Designing a minibinder against the DUF2384 domain-containing protein of Microvirga sp. VF16

Target sequence: MEAFTEAVAEAIAEHHRAGRSVYGTDADGDLCEFPPEGPLRKLSEVEVEIVLRVVDWAGSLEQAWAWYRRQALPGFGGLTADELVKHGRAEAVRSYLDRVGSGGFA

Starting binder sequence: SNSLTVKEIKEFFKEAFEIAKDDPEAYFIVQFGFFPLLEEAAASGPSNLKEILENFIKGIKEMVEEKN

Predicted starting complex, target first:
């Protein structure tokens, strides 16, 4: 327990020193981004749904967030999942993942 | 596959925070400890989010109970 607590604290510090956020929860049970400086950001439910859906594929939470924010989805005019969700097109992202996930996980 | 909704995930964390509310170390682990565990599981291959969450809550309960 004490060793795990220390390891988590050290991982947070390492991420923050590198200018990277860590992810966690708040007392309301909301999933949150904790940046190196400034206030936490509550993540939207849709954002969390999509990111958690791809974490096994991406290999890490950081890679899943990078995909969500920066990877253009084929066939969507250069838009990322983040941009599609912000434009009210979360269902397009879900459908894309259904197609890729069926083939990509096997 | 993993069919947990975001609502179900939030409910798991609300339970965990209630268990940990008077134990600062447990509270810290509930707040920040789950995602490192998820990353470790994802790096080892496909993971079962519900099972990871259930084991996480069990671990929090055990941590709090050991201090009482």
């Amino acid at each position: 327990m004490e060793a795990f607590t220390e390891a988590v604290a050290e991982a947070i510090a390492e991420h923050h020193r590198a200018g990277r956020s860590v992810y966690g929860t708040d007392a309301d049970g909301d999933l949150c981004e904790f940046p190196p400086e400034g206030p936490l950001r509550k993540l939207s439910e849709v954002e969390v749904e999509i990111v958690l859906r791809v974490v096994d594929w991406a290999g890490s939470l950081e890679q899943a967030w990078a995909w969500y924010r920066r990877q253009a989805l084929p066939g969507f005019g250069g838009l990322t999942a983040d941009e599609l969700v912000k434009h009210g097109r979360a269902e397009a992202v879900r459908s894309y993942l259904d197609r890729v996930g069926s083939g990509g996980f096997a | 596959s993993n069919s947990l909704t975001v609502k179900e995930i939030k409910e798991f964390f609300k339970e965990a925070f209630e268990i940990a509310k008077d134990d600062p170390e447990a509270y810290f682990i509930v707040q920040f400890g789950f995602f490192p565990l998820l990353e470790e599981a994802a790096a080892s291959g496909p993971s079962n989010l519900k099972e990871i969450l259930e084991n996480f809550i069990k671990g929090i309960k055990e941590m709090v109970e050991e201090k009482n």

All structures and changes in binding described here were predicted by computation, and none was checked by experiment.

1. The binder mutations V6->K, F13->W and S47->T were made together. V6 had rested against the target's E45, V48 and E49, F13 had touched its T25, and S47 had hydrogen-bonded to its D56. The calculation strongly disfavored this mutant. No reliable bound arrangement emerged, so the contacts could not explain the loss.

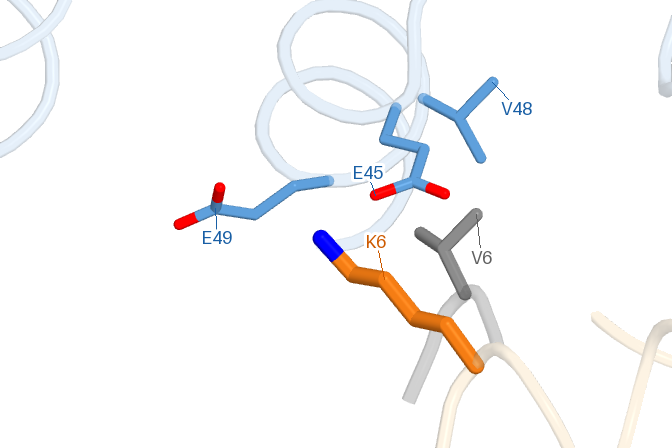
V6->K beside target E45, V48 and E49, with the old side chain gray, the new one orange and target residues blue. Dashes in these pictures mark polar contacts in a single prediction; only those that persist from model to model count as bonds in the text.

2. Again from the starting design, this mutant combined F28->L, P46->F and E66->R. F28 had lain along the target helix bearing T5, V8, A9 and I12, P46 had grazed target D56, and E66 had touched target M1. The combination was computed to be highly unfavorable. Its placement on the target was too uncertain to suggest a cause.

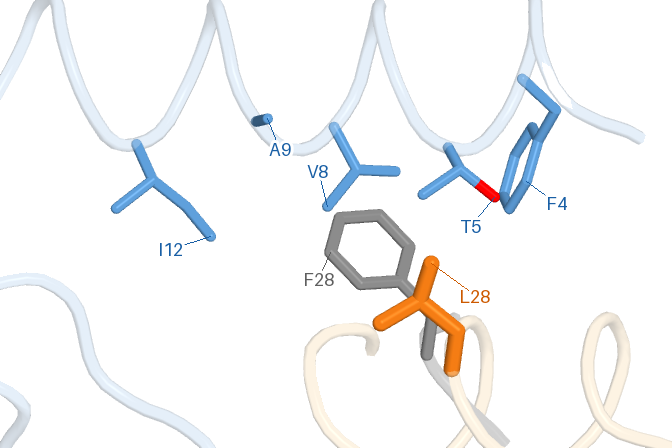
F28->L with target F4, T5, V8, A9 and I12.

3. Next came F17->L in binder helix 1 and F35->G in helix 2. F17 had contacted target T25, D26 and A27, while F35 had covered target Y23, G24, L31 and L61. This mutant was strongly favored by the calculation and became the running best. L17 made only light contact, but G35 formed a backbone-to-backbone hydrogen bond with target Y23, and the binder's F34 settled onto target Y23 and G24. Removing the ring at 35 probably let the helix approach the target strand, although neither mutation was tested alone.

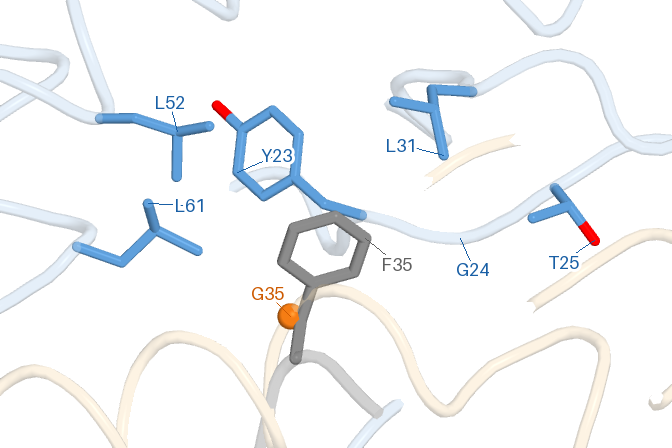
F35->G with target Y23, G24, L31 and L61.

4. The running best received L4->I, F28->A and Q31->R. L4 had no lasting target contact, F28 had covered target T5, V8, A9 and I12, and Q31 had shared a backbone hydrogen bond with target T25. The mutant was computed to be favorable, and all three mutations were carried forward. I4 stayed off the interface, and A28 touched only target V8, which the binder's F32 now also reached. R31 kept the backbone bond, added another to T25's backbone and lay along target T25, D26 and A27. Its long side chain may have offset the lost ring.

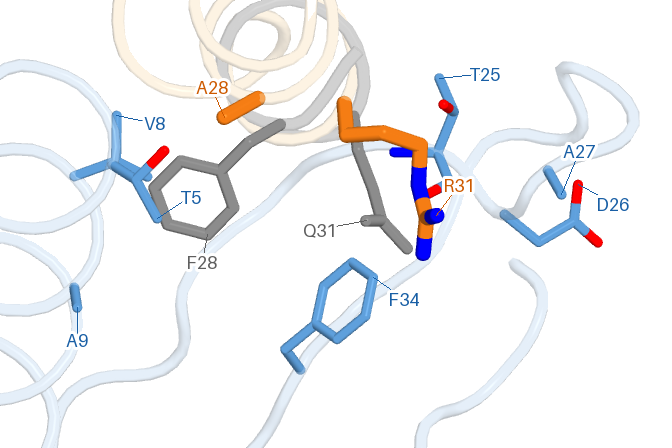
Q31->R and F28->A with target V8, T25, D26 and A27.

5. This mutant carried D22->N, S44->K and P46->M. Only P46, in helix 3, had steadily touched the target, at D56. The calculation favored the set, making it the running best. N22 and K44 formed no lasting contacts, whereas M46 reached target L52, V55 and D56 and hydrogen-bonded to D56 through its backbone. Methionine offers a flexible nonpolar chain and the backbone NH that proline lacks, so it was the likeliest contributor, though the other two mutations also made the binder less negative toward an acidic target.

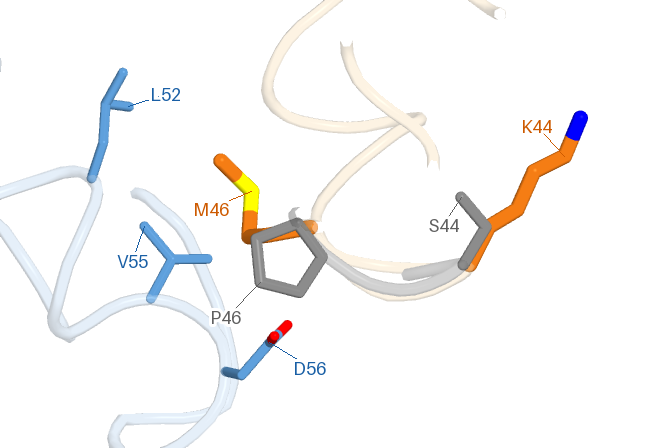
P46->M and S44->K with target L52, V55 and D56.

6. K7->G, F34->L and G35->A were tried together. K7 had formed a salt bridge with target E45, binder F34 had rested on target Y23, G24 and L31, and G35 had bonded to Y23's backbone. The result was computed to be unfavorable. L34 kept the same partners and A35 kept the bond while adding contact with Y23, but G7 lost the salt bridge. That loss, glycine's weakening of helix 1, or crowding by the new methyl at 35 could have been responsible.

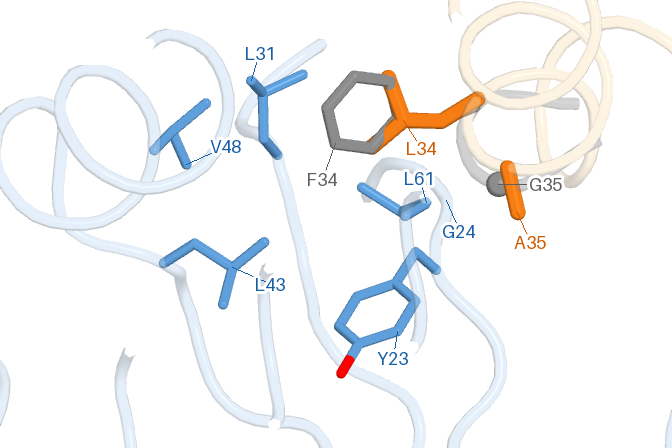
F34->L and G35->A with target Y23, G24 and L31.

7. The mutations here were V6->L, G35->S and E39->L. V6 had sat against target E45, V48 and E49, G35 against Y23's backbone, and E39 against target L61. The calculation disfavored this mutant by a wide margin. L6 lost E49, S35 traded the backbone-to-backbone bond for a side-chain bond to Y23's backbone, and L39 only brushed target S60 and L61. Larger side chains at 6 and 35 may have pushed the binder out of a close fit.

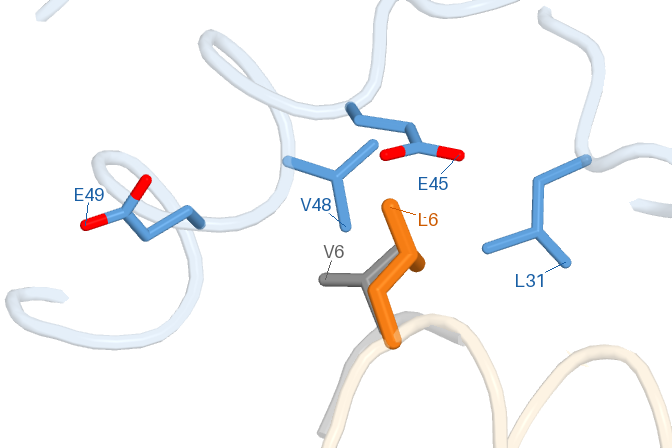
V6->L with target E45, V48 and E49.

8. E25->R and G35->D were combined with G45->S. Binder E25 had touched target F4, G35 had bonded to target Y23, and G45, in a loop, had skimmed target D56. This mutant was disfavored by the calculation. Yet R25 still touched F4, D35 added contacts with target V22 and Y23, and S45 hydrogen-bonded to D56. The contacts did not explain the loss, though shielding a charged aspartate from water may have been costly.

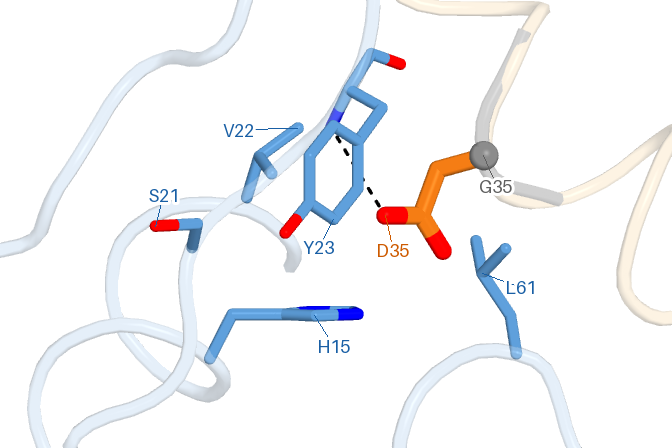
G35->D with target V22 and Y23.

9. This mutant paired L17->P with E25->D. L17 had lightly touched the target stretch from T25 to G29, and E25 had leaned on target F4. The pair was computed to be unfavorable. D25 retained F4 and gained a hydrogen bond to target T5, but P17 made no steady contact, and the salt bridge to target D30 shifted from binder K10 to K14. Proline plausibly distorted helix 1.

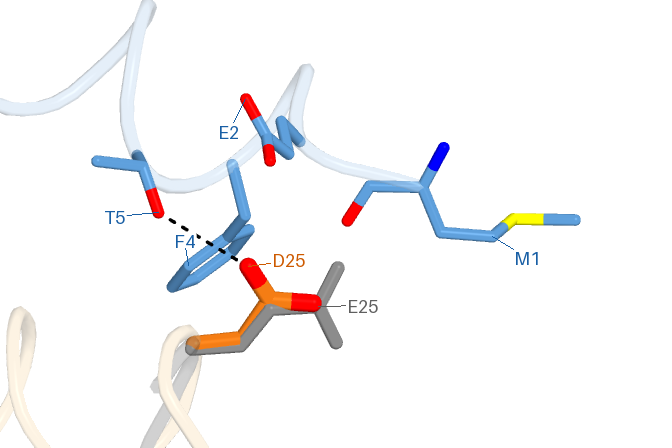
E25->D with target F4 and T5.

10. V6->L was tried with F32->K and G35->R. V6 had touched target E45, V48 and E49, F32 had occupied the nonpolar patch of target V8, I12 and F34, and G35 had bonded to target Y23. The calculation judged this mutant highly unfavorable. L6 exchanged E49 for target L31, and K32 lay among target I12, V22 and F34. R35 made many contacts, including a salt bridge to target E62, but approached the like-charged target R20. A charge in the nonpolar patch and bulk at 35 probably outweighed the additions.

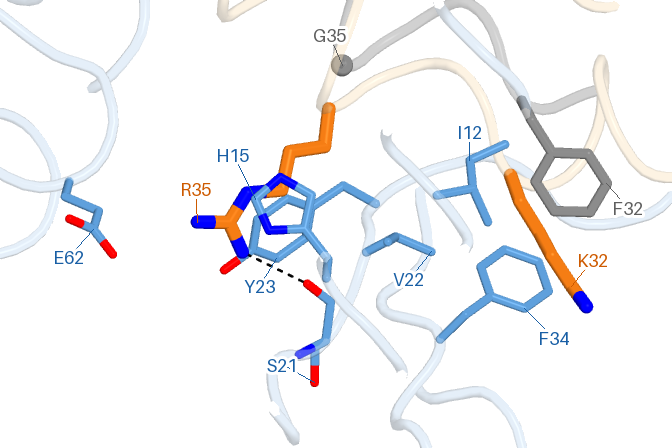
F32->K and G35->R with target I12, Y23, F34 and E62.

11. The next mutations were L17->Y, F34->V and E39->N. L17 had grazed target T25 through G29, binder F34 had covered target Y23, G24 and L31, and E39 had touched target L61. The calculation disfavored the combination. Y17 hydrogen-bonded to T25 and N39 to L61's backbone, but V34 no longer reached Y23, and binder I9 and K10 lost L31. Thinner nonpolar packing may have cost more than the new bonds returned.

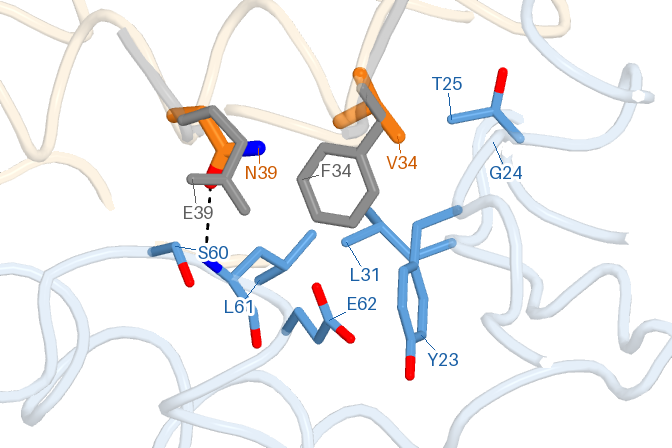
F34->V and E39->N with target Y23, G24, L31 and L61.

12. L17->K and Y27->R accompanied G35->A. L17 and Y27 had both lightly touched the target turn around A27, and G35 had bonded to target Y23. This mutant was computed to be very unfavorable. K17 touched target A27 and D28 without a salt bridge, R27 had no steady partner, and A35 again pressed on Y23. Binder R31 lost one bond to target T25 and its contact with D26, suggesting a looser grip on this strand.

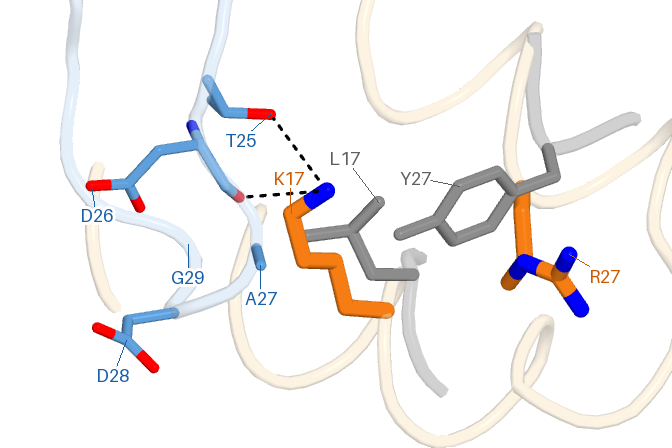
L17->K and Y27->R with target T25, D26, A27 and D28.

13. K10->A was paired with F34->L. K10 had formed salt bridges with target D30 and E45 and touched L31, while binder F34 had rested on target Y23, G24 and L31. The calculation was essentially neutral, and the running best was retained. A10 kept only L31, and L34 kept all three partners. Unless the effects cancelled, K10's salt bridges mattered little and leucine sufficed at 34, which would point to K7->G or G35->A in mutant 6.

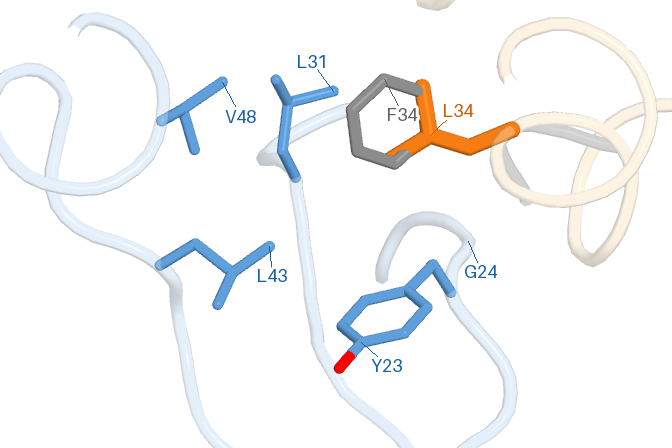
F34->L with target Y23, G24 and L31.

14. This mutant combined L17->D and R31->W. L17 had brushed target T25 through G29, and R31 had made two hydrogen bonds to target T25 while lying along T25 and D26. The pair was heavily disfavored by the calculation. D17 had no lasting contact, and W31 touched D26 and A27 but kept only the backbone-to-backbone bond. Both mutations made the binder more negative near target D26 and D28, probably a poor match.

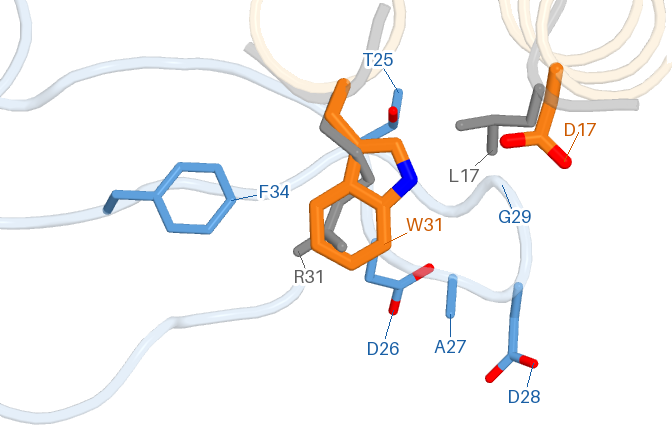
R31->W and L17->D with target T25, D26, A27 and D28.

15. V6->N was combined with L17->F, the starting residue there. V6 had contacted target E45, V48 and E49, and L17 had skimmed target T25 through G29. The outcome was computed to be strongly unfavorable. N6 bonded to E45's backbone but lost E49, F17 lay on T25 and D26, and binder R31 lost a bond to T25. Asparagine may have suited V48's nonpolar surface poorly, or the ring may have displaced R31.

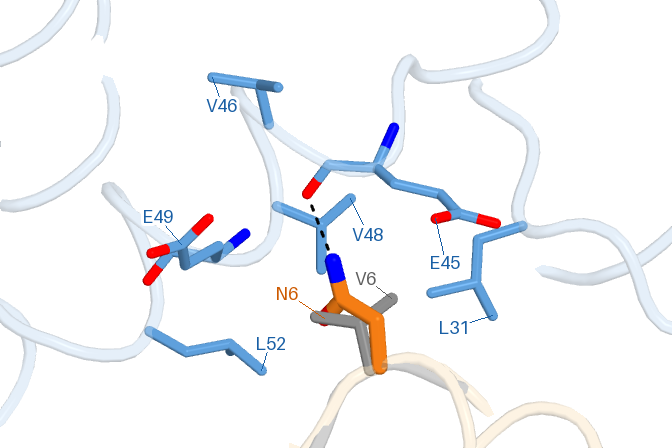
V6->N with target E45, V48 and E49.

16. G35->E and M46->E were introduced together. G35 had bonded to target Y23, and M46 had spanned target L52, V55 and D56. The calculation strongly disfavored this mutant. E35 added hydrogen bonds to target H15 and Y23, but E46 kept only its backbone bond to D56. Losing methionine's packing and placing a negative charge near D56 probably hurt, as may the bulk at 35.

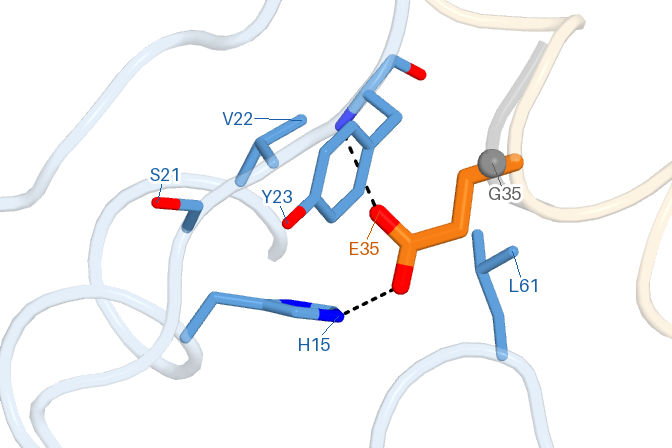
G35->E with target H15, Y23 and L61.

The best design overall was mutant 5, which the calculation strongly favored over the start. It carried L4->I, F17->L, D22->N, F28->A, Q31->R, F35->G, S44->K and P46->M.

Final binder sequence: SNSITVKEIKEFFKEALEIAKNDPEAYAIVRFGFGPLLEEAAAKGMSNLKEILENFIKGIKEMVEEKN

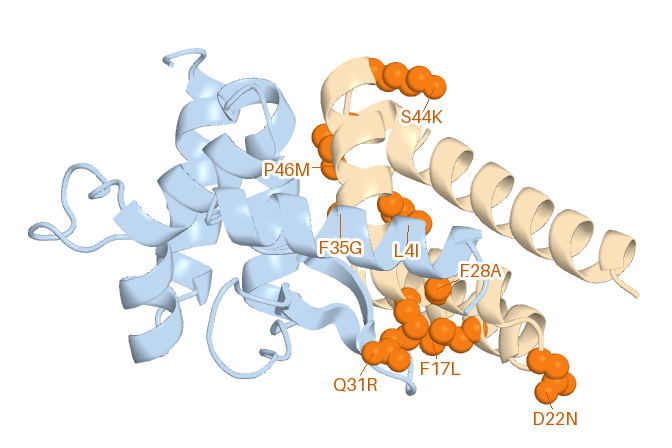
The final complex, with the target pale blue, the binder pale orange and side chains that differ from the start as orange spheres.

The predictions favored a binder whose helix 2 lay close against the target strand from Y23 to T25, with glycine at 35, arginine at 31, and phenylalanine or leucine at 34. Around this they favored nonpolar side chains: valine at 6 against target V48, phenylalanine at 32 on target V8, I12 and F34, methionine at 46 on target L52 and V55, and a lightly touching leucine at 17. Of the binder's salt bridges, K7's to target E45 seemed more worth keeping than those of K10.

The predictions argued against any side chain at 35, replacements for V6 or L17, a charge at 32, and acidic residues facing target D26, D28 or D56. Because mutations always came in groups, these preferences remained inferences. Extra hydrogen bonds repeatedly appeared in disfavored mutants, so a close fit seemed to matter more for predicted binding than added contacts.